# Mutating a minibinder against ribonuclease VapC

Target, ribonuclease VapC from a Gemmatimonadota bacterium: MTMVDEILFADTNVFLAATDRSRKHHAEARELLQAAGGGKAVLAVSGQIIREYLVVATRPVEVNGLGLAVEDALKNIDVFTRPPFLFCEESERVSRRLRDLVQTHRLTGKRVHDGNIVATMLAEGIDRLITENAGDFASFKEIEAIGLAFMRL

Starting binder, 88 residues: MSRERAARLLRQLELRVRRFLRYFADDEENPDARELALRLLEEAKRAFERGEFDESVEEEIKEFFRVIFRIARREFEEFLGRNWLIVR

Computed backbone of the complex, before any changes:
């Protein structure tokens, strides 16, 4: 497997885990980000991932956030959104794919957010997702979801 | 190669050309890079529409990915020399 041929879309919880020492998969997430910066993996993100990260990263620790100052959360975003990370646009094409996925998979409620990740991936030709919770994506046969604990680089 | 695989590669090429043009197209170390990226994208689109998207097109795309990756990695390493992740 050549490094530049394989794109992994990174779920929000990957970046949360990489920036929070108390997370169960902190070490695996840090290794993944180091691998991406070192050229052993190509990671992609989107505006959805950025928004979700900022919400949790700036939320107080007492309510399950990271408690980061705004400036620090934004510094982290700067790392995740620069080349060689890829950035997938929130386009009309993504919205059309989401509608198809909602219909096909009967998506309701919060699962629509997971569907939007898949729609974003498919719109850009990406079919592999790295996440803490691969089981949450098991029903989406259009992609392969890989858990951080089972990642191989 | 299947049409589905060719379409996926073309979409990935579009993503990477867009990314490259935003950040690296005016790089003096790669003065022809903008023109090369746009020409490759145009050629790949034409090949796809004509049913001529084959392994030689795929290999040309992969070589472009290798080139832009080396450029991006060098800039990223310089950035990280001054900026590292804030960890809680």
């Amino acid at each position: 497997m050549t490094m530049v041929d394989e794109i992994l879309f990174a779920d929000t919880n990957v970046f949360l885990a990489a920036t929070d020492r108390s997370r169960k998969h902190h070490a695996e997430a840090r290794e993944l980000l180091q691998a991406a910066g070192g050229g052993k993996a190509v990671l992609a993100v989107s505006g959805q991932i950025i928004r979700e990260y900022l919400v949790v990263a700036t939320r107080p620790v007492e309510v399950n956030g990271l408690g980061l100052a705004v400036e620090d959360a934004l510094k982290n975003i700067d790392v995740f959104t620069r080349p060689p990370f890829l950035f997938c646009e929130e386009s009309e094409r993504v919205s059309r794919r989401l509608r198809d996925l909602v219909q096909t998979h009967r998506l309701t409620g919060k699962r629509v957010h997971d569907g939007n990740i898949v729609a974003t991936m498919l719109a850009e030709g990406i079919d592999r997702l790295i996440t803490e919770n691969a089981g949450d994506f098991a029903s989406f046969k259009e992609i392969e979801a890989i858990g951080l604990a089972f990642m191989r680089l | 190669m299947s049409r589905e695989r060719a379409a996926r590669l073309l979409r990935q090429l579009e993503l990477r050309v867009r990314r490259f043009l935003r950040y690296f197209a005016d790089d003096e170390e790669n003065p022809d890079a903008r023109e090369l990226a746009l020409r490759l994208l145009e050629e790949a689109k034409r090949a796809f529409e004509r049913g001529e998207f084959d392994e030689s097109v795929e290999e040309e795309i992969k070589e472009f990915f290798r080139v832009i990756f080396r450029i991006a990695r060098r800039e990223f390493e310089e950035f990280l020399g001054r900026n590292w992740l804030i960890v809680r």

In the starting model, the binder's first helix lay against target Ile7, Leu86 and Glu124, and its third helix covered target Gly37, Val79 and Pro84. Its C-terminal tail ran past target Asn76 to the segment from Thr19 to Arg21.

All structures and binding outcomes here were computational predictions, not measurements, and only experiments could confirm them. Each step mutated the best binder so far, the current lead, and was judged against it.

## Step 1: Ala72 to Gly, Leu85 to Glu

This pair was expected to hurt binding badly, and no reliable pose emerged. Ala72 had rested on target Pro83 and Pro84, and Leu85 on target Thr19, Asn76, Val79 and Phe80. Glycine can loosen a helix and glutamate suits hydrophobic surfaces poorly, so either could have been responsible.

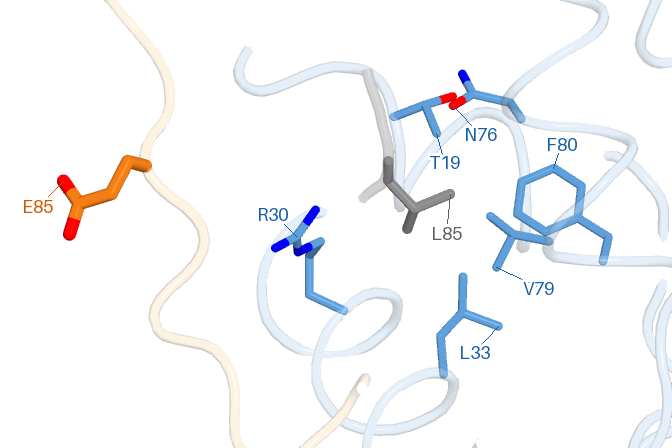
Leu85 to Glu, overlaid on the earlier pose near target Val79 and Phe80, with the old side chain gray, the new one orange and target residues blue. In every panel, a dashed line is a polar contact in that particular model; some don't hold up in repeat predictions, and the text doesn't count them.

## Step 2: Phe24 to Tyr, Arg88 to Asn

The result was a predicted loss. Tyr24 touched target Pro83 just as phenylalanine had. The short, neutral Asn88 replaced a salt bridge to target Asp20 with a hydrogen bond and no longer reached target Val61 or Leu66, possibly loosening the tail.

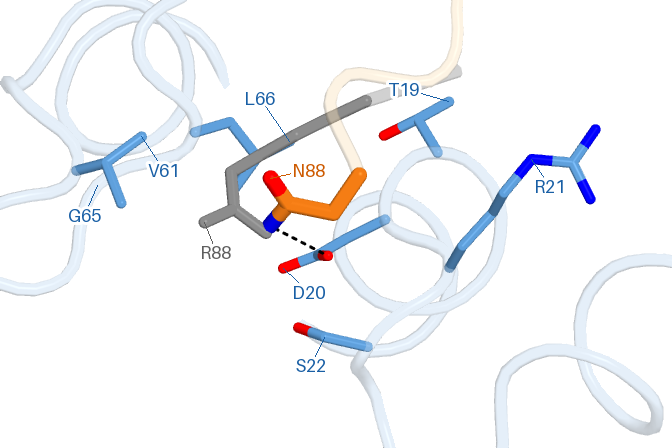
Arg88 to Asn, with target Asp20, Arg21 and Leu66.

## Step 3: Arg16 to Tyr, Phe76 to Ala, Phe79 to Arg

A much weaker binder was expected, with no dependable pose. Arg16 had lain against target Ile7 and Leu86, while both phenylalanines had covered target Val79. Removing the two rings probably stripped hydrophobic packing from the third helix.

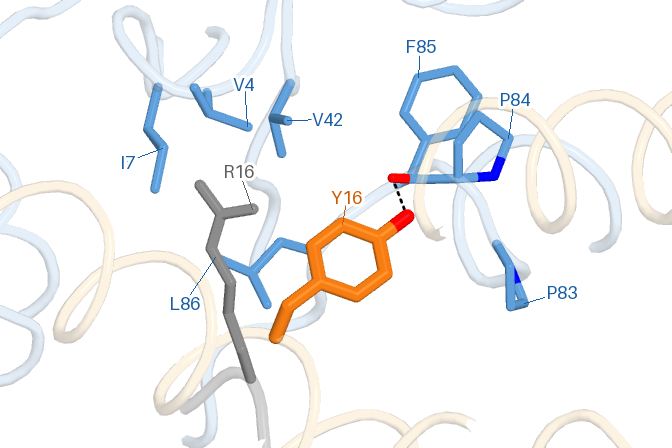
Arg16 to Tyr, with target Val4, Ile7 and Leu86.

## Step 4: Gln12 to Arg, Tyr23 to Val, Leu85 to Ile

Together these were expected to hurt. Arg12 made no lasting contact, whereas glutamine had hydrogen-bonded to the backbone of target Gly125. Ile85 left target Val79 and Phe80 and touched Asp72. Val23 spread across target Pro83 to Leu86, apparently without compensating.

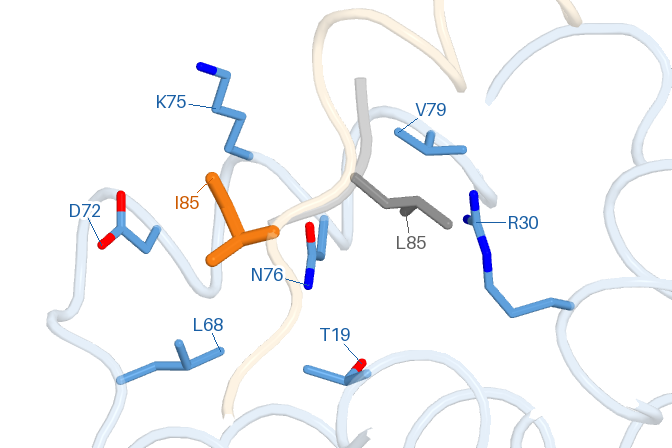
Leu85 to Ile, with target Asp72, Asn76 and Val79.

## Step 5: Phe76 to Val, Phe79 to Leu

These mutations brought a predicted loss. Val76 kept target Gly37 and Pro84 but lost Val79 and Phe85, and Leu79 no longer reached target Arg82. The smaller side chains probably covered this patch less completely.

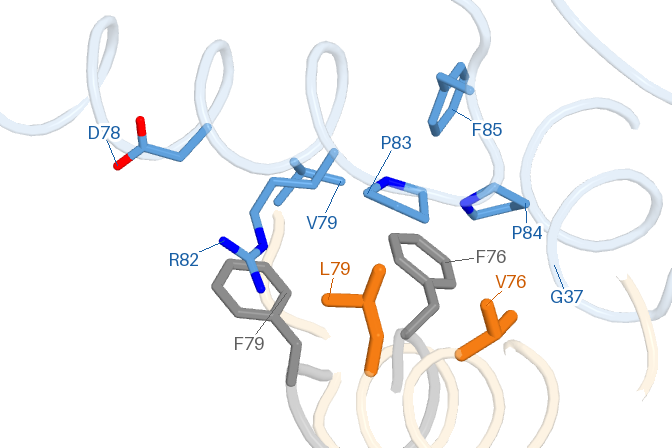
Phe76 to Val and Phe79 to Leu, with target Val79, Arg82 and Pro84.

## Step 6: Lys62 to Arg, Asn83 to Asp

This variant was expected to be a stronger binder and became the current lead. Arg62 preserved the salt bridge to target Asp5. In the tail, Asp83 formed a hydrogen bond to target Lys75 involving the backbone, where asparagine had made no lasting contact. Binder Trp84 and Val87 also gained packing, suggesting a better-seated tail.

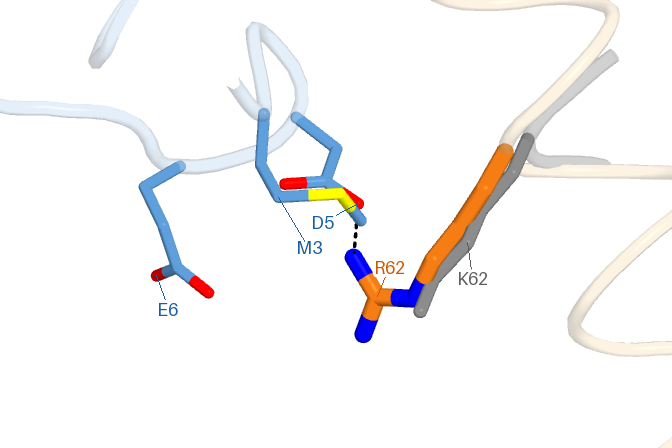
Lys62 to Arg, with target Asp5 and Glu6.

## Step 7: Arg73 to Val, Leu80 to Tyr

A predicted gain followed, and both mutations were carried forward. Arg73 had hydrogen-bonded to the backbone of target Gln34 and Ala35; valine instead nestled against target Gly38, Gly39 and Pro84. Leu80 had only grazed target Gln34, whereas tyrosine lay on target Val79 and Arg82, taking over from binder Phe79. Glycines leave backbone exposed, which may have suited the compact valine.

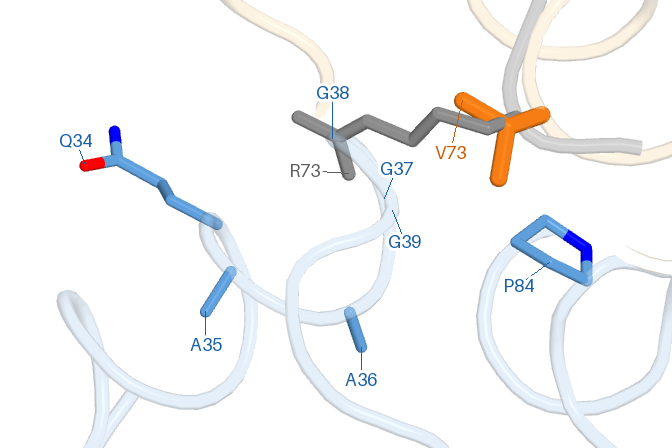
Arg73 to Val, with target Gly38, Gly39 and Pro84.

## Step 8: Arg16 to Tyr, Phe69 to Leu, Arg88 to Gln

The combination was expected to weaken binding. Of the pocket formed by target Val4, Gly39, Val42 and Pro84, Leu69 retained only Val42. Tyr16 shifted from target Ile7 toward Pro84, and Gln88 exchanged the salt bridge to target Asp20 for a hydrogen bond to the Leu66 backbone. The underfilled pocket was one plausible cause.

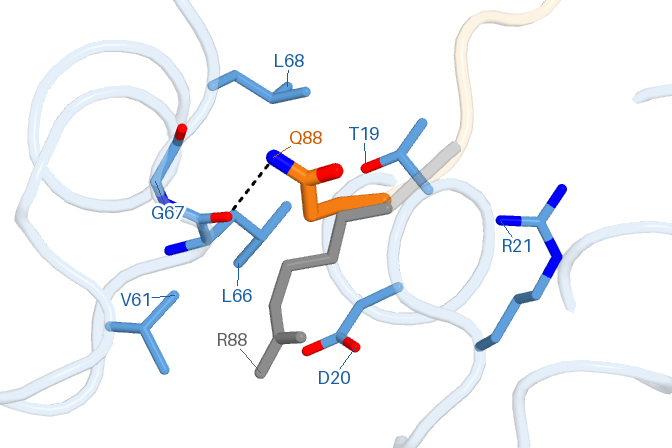
Arg88 to Gln, with target Asp20, Leu66 and Leu68.

## Step 9: Arg16 to Lys, Phe69 to Met

Despite their similar chemistry, these replacements were expected to hurt. Lys16 kept target Ile7 but lost Leu86, and Met69 lost target Val4 and Val42. Both narrower side chains seemed to cover less hydrophobic surface.

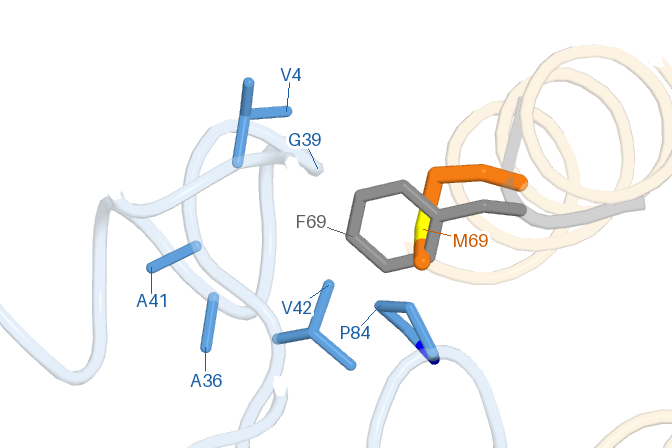
Phe69 to Met, with target Val4, Val42 and Pro84.

## Step 10: Glu14 to Ala, Ile86 to Leu

The predicted loss was large. Glu14 had only brushed target Arg93, and binder Leu86 reproduced isoleucine's contacts with target Asp72, Lys75 and Asn76. Binder Arg18 lost its salt bridge to target Glu89, but contacts at the mutated positions did not explain the drop.

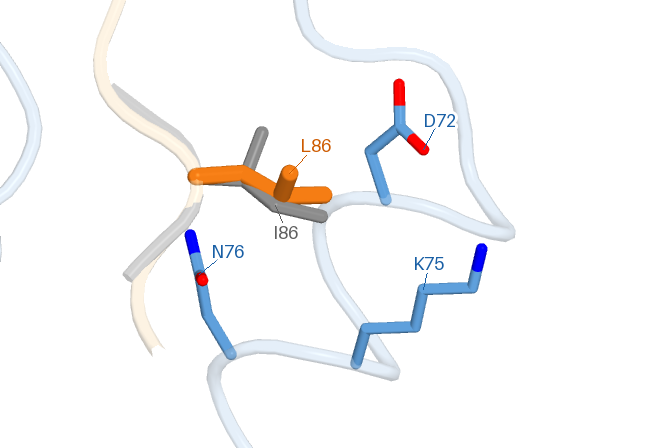
Ile86 to Leu, with target Asp72, Lys75 and Asn76.

## Step 11: Leu85 to Ser, Arg88 to Phe

Binding was expected to stay about the same, and the current lead was retained. Ser85 traded packing on target Leu33 and Phe80 for a hydrogen bond to Arg30. Phe88 lost arginine's polar bonds but lay against target Thr19, Arg21 and Arg30. Binder Ile86 also moved, so the tail apparently found a comparable arrangement.

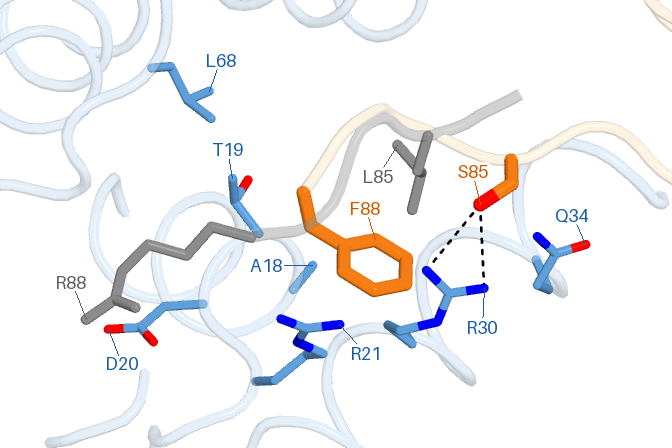
Leu85 to Ser and Arg88 to Phe, with target Thr19, Arg21 and Arg30.

## Step 12: Arg62 to Tyr, Phe76 to Tyr

This design was expected to be a far weaker binder and could not be placed reliably. Arg62 had hydrogen-bonded to the backbone of target Asp5, and Phe76 had sat against target Gly37, Val79 and Pro84. Losing charge beside an acidic stretch, or crowding the patch with a hydroxyl, could have contributed.

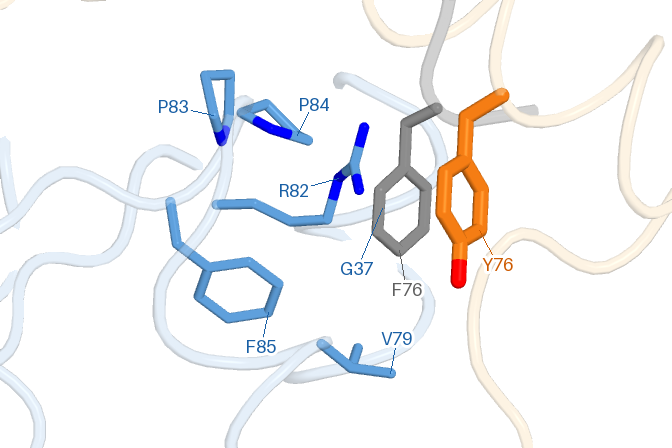
Phe76 to Tyr, overlaid on the earlier pose near target Gly37, Val79 and Pro84.

## Step 13: Phe76 to Asn, Trp84 to Val, Arg88 to Gln

The trio was expected to help and became the current lead. Asn76 replaced hydrophobic packing with hydrogen bonds to target Arg82 and the Pro83 backbone, while binder Phe79 returned to target Val79. Val84 kept that same target residue but released Leu33 and Gln34.

Gln88 lost the salt bridge to target Asp20, kept backbone pairing with Thr19 and Arg21, and bonded to the Leu66 backbone. It had done likewise in the predicted loss of step 8, so the accompanying mutations probably made the difference.

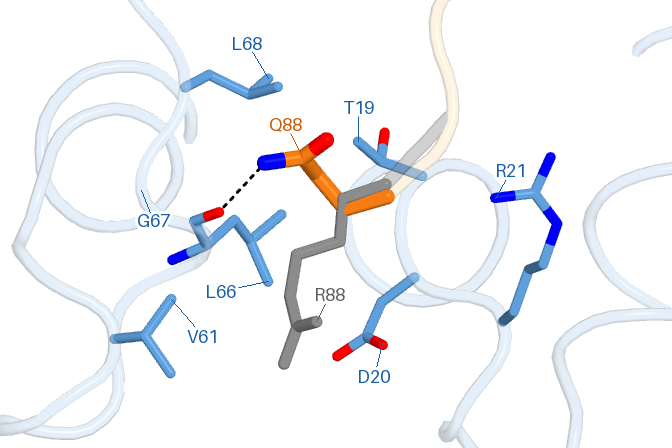
Arg88 to Gln, with target Thr19, Arg21 and Leu66.

## Step 14: Arg16 to Tyr, Leu85 to Glu

A large predicted loss resulted. Tyr16 preserved packing on target Ile7 and Leu86. Leu85 had lain against target Ala18, Asn76 and Val79, but glutamate only skimmed Val79, perhaps because its charge favored solvent. Binder Asp83 also lost a salt bridge to target Arg30.

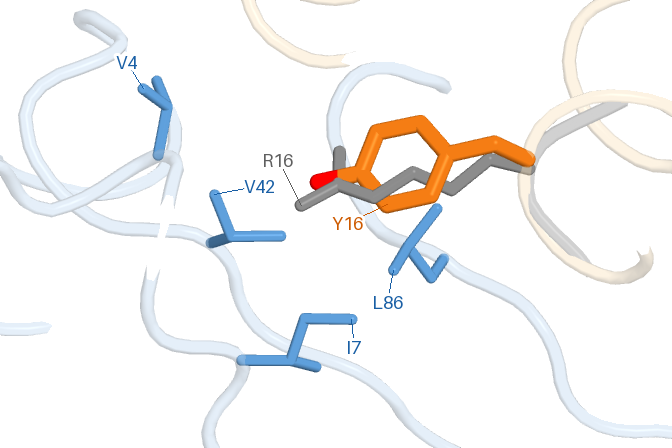
Arg16 to Tyr, with target Ile7 and Leu86.

## Step 15: Arg16 to Glu, Val73 to Leu

These were expected to hurt severely, and the binder adopted a different pose. Glu16 left target Ile7 and Leu86 for a salt bridge with Arg82, while Leu73 moved from target Gly39 and Pro84 to Leu33 and Gln34. Reversed charge or added bulk may have disfavored the earlier fit.

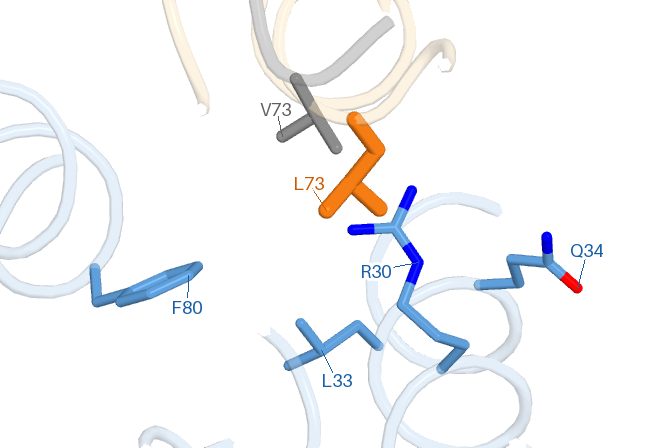
Val73 to Leu near target Leu33 and Gln34, with the old binder overlaid on the new pose.

## Step 16: Arg16 to Tyr, Ile86 to Leu

The variant was expected to be a much weaker binder. Tyr16 lost target Ile7, and binder Leu86 lost target Lys75. Elsewhere, binder Gln12 lost its backbone bond to target Glu124. Isoleucine's branching may favor an extended tail, although this mutation was never tested alone.

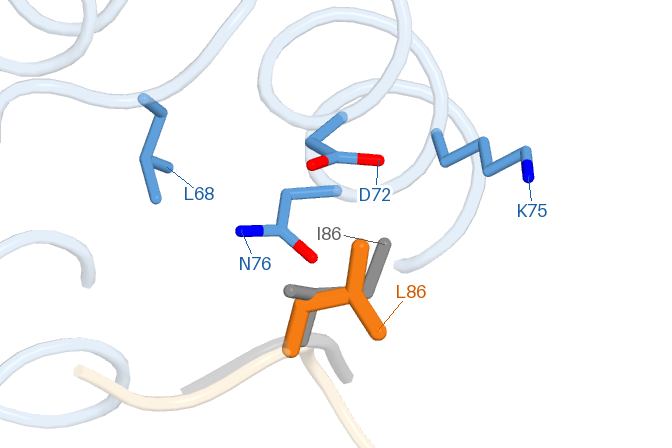
Ile86 to Leu, with target Asp72, Lys75 and Asn76.

## Step 17: Ala72 to Gly, Arg82 to Pro, Val87 to Gln

This set produced a large predicted loss. Gly72 barely reached target Pro84, where alanine had packed. Pro82 added a backbone-mediated bond to target Arg30, but Gln87 lost valine's packing there, and both it and binder Gln88 lost backbone bonds to target Arg21. A looser helix or displaced tail could have accounted for this.

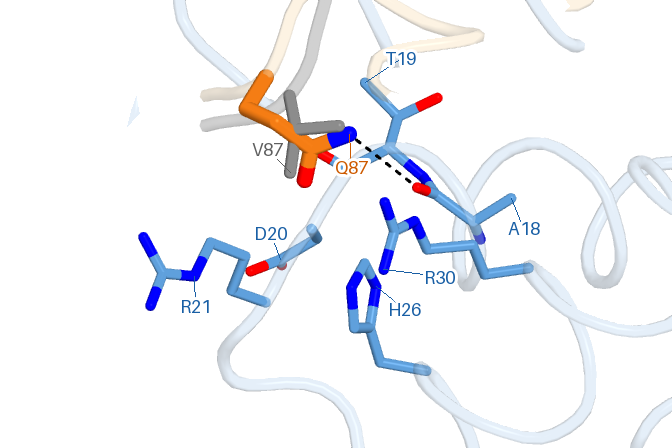
Val87 to Gln, with target Ala18, Arg21 and Arg30.

## The final design

The best design came from step 13: MSRERAARLLRQLELRVRRFLRYFADDEENPDARELALRLLEEAKRAFERGEFDESVEEEIREFFRVIFRIAVRENEEFYGRDVLIVQ

It carried Lys62 to Arg, Arg73 to Val, Phe76 to Asn, Leu80 to Tyr, Asn83 to Asp, Trp84 to Val and Arg88 to Gln. Its interface was modelled with confidence, and it was expected to be a far stronger binder than the start.

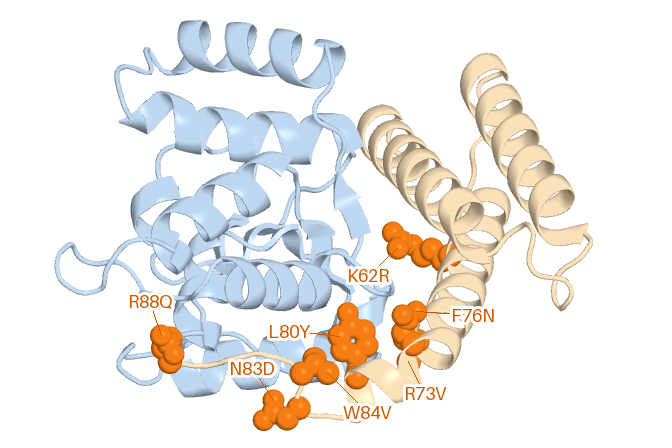
The final complex, with the target pale blue, the binder pale orange and mutated side chains as orange spheres.

## What the predictions favored

Mutations always came in groups, so preferences at single positions remained inferences. On the first helix, the predictions favored keeping Gln12 for bonds to the target backbone and Arg16 against target Ile7 and Leu86. Binder Leu15, Arg18 and Arg19, never mutated, added packing and polar bonds around target Leu86, Glu89 and Glu124.

On the third helix, the predictions favored a positive residue at 62 near target Asp5 and Glu6. Around target Pro84, they favored aromatic Phe69 and Tyr80, compact Ala72 and Val73, and hydrogen-bonding Asn76. Asparagine was tried only with Tyr80 present, which in the final model covered the patch Phe76 had originally occupied.

In the tail, they favored acidic Asp83 near target Arg30, hydrophobic residues from 84 to 87, and backbone pairing with target Thr19 and Arg21, though positions 85 and 88 tolerated a joint change.

Replacing binder Arg16, Phe69 or Ile86, or introducing Gly72 or Glu85, accompanied a predicted loss every time, making these the changes to avoid.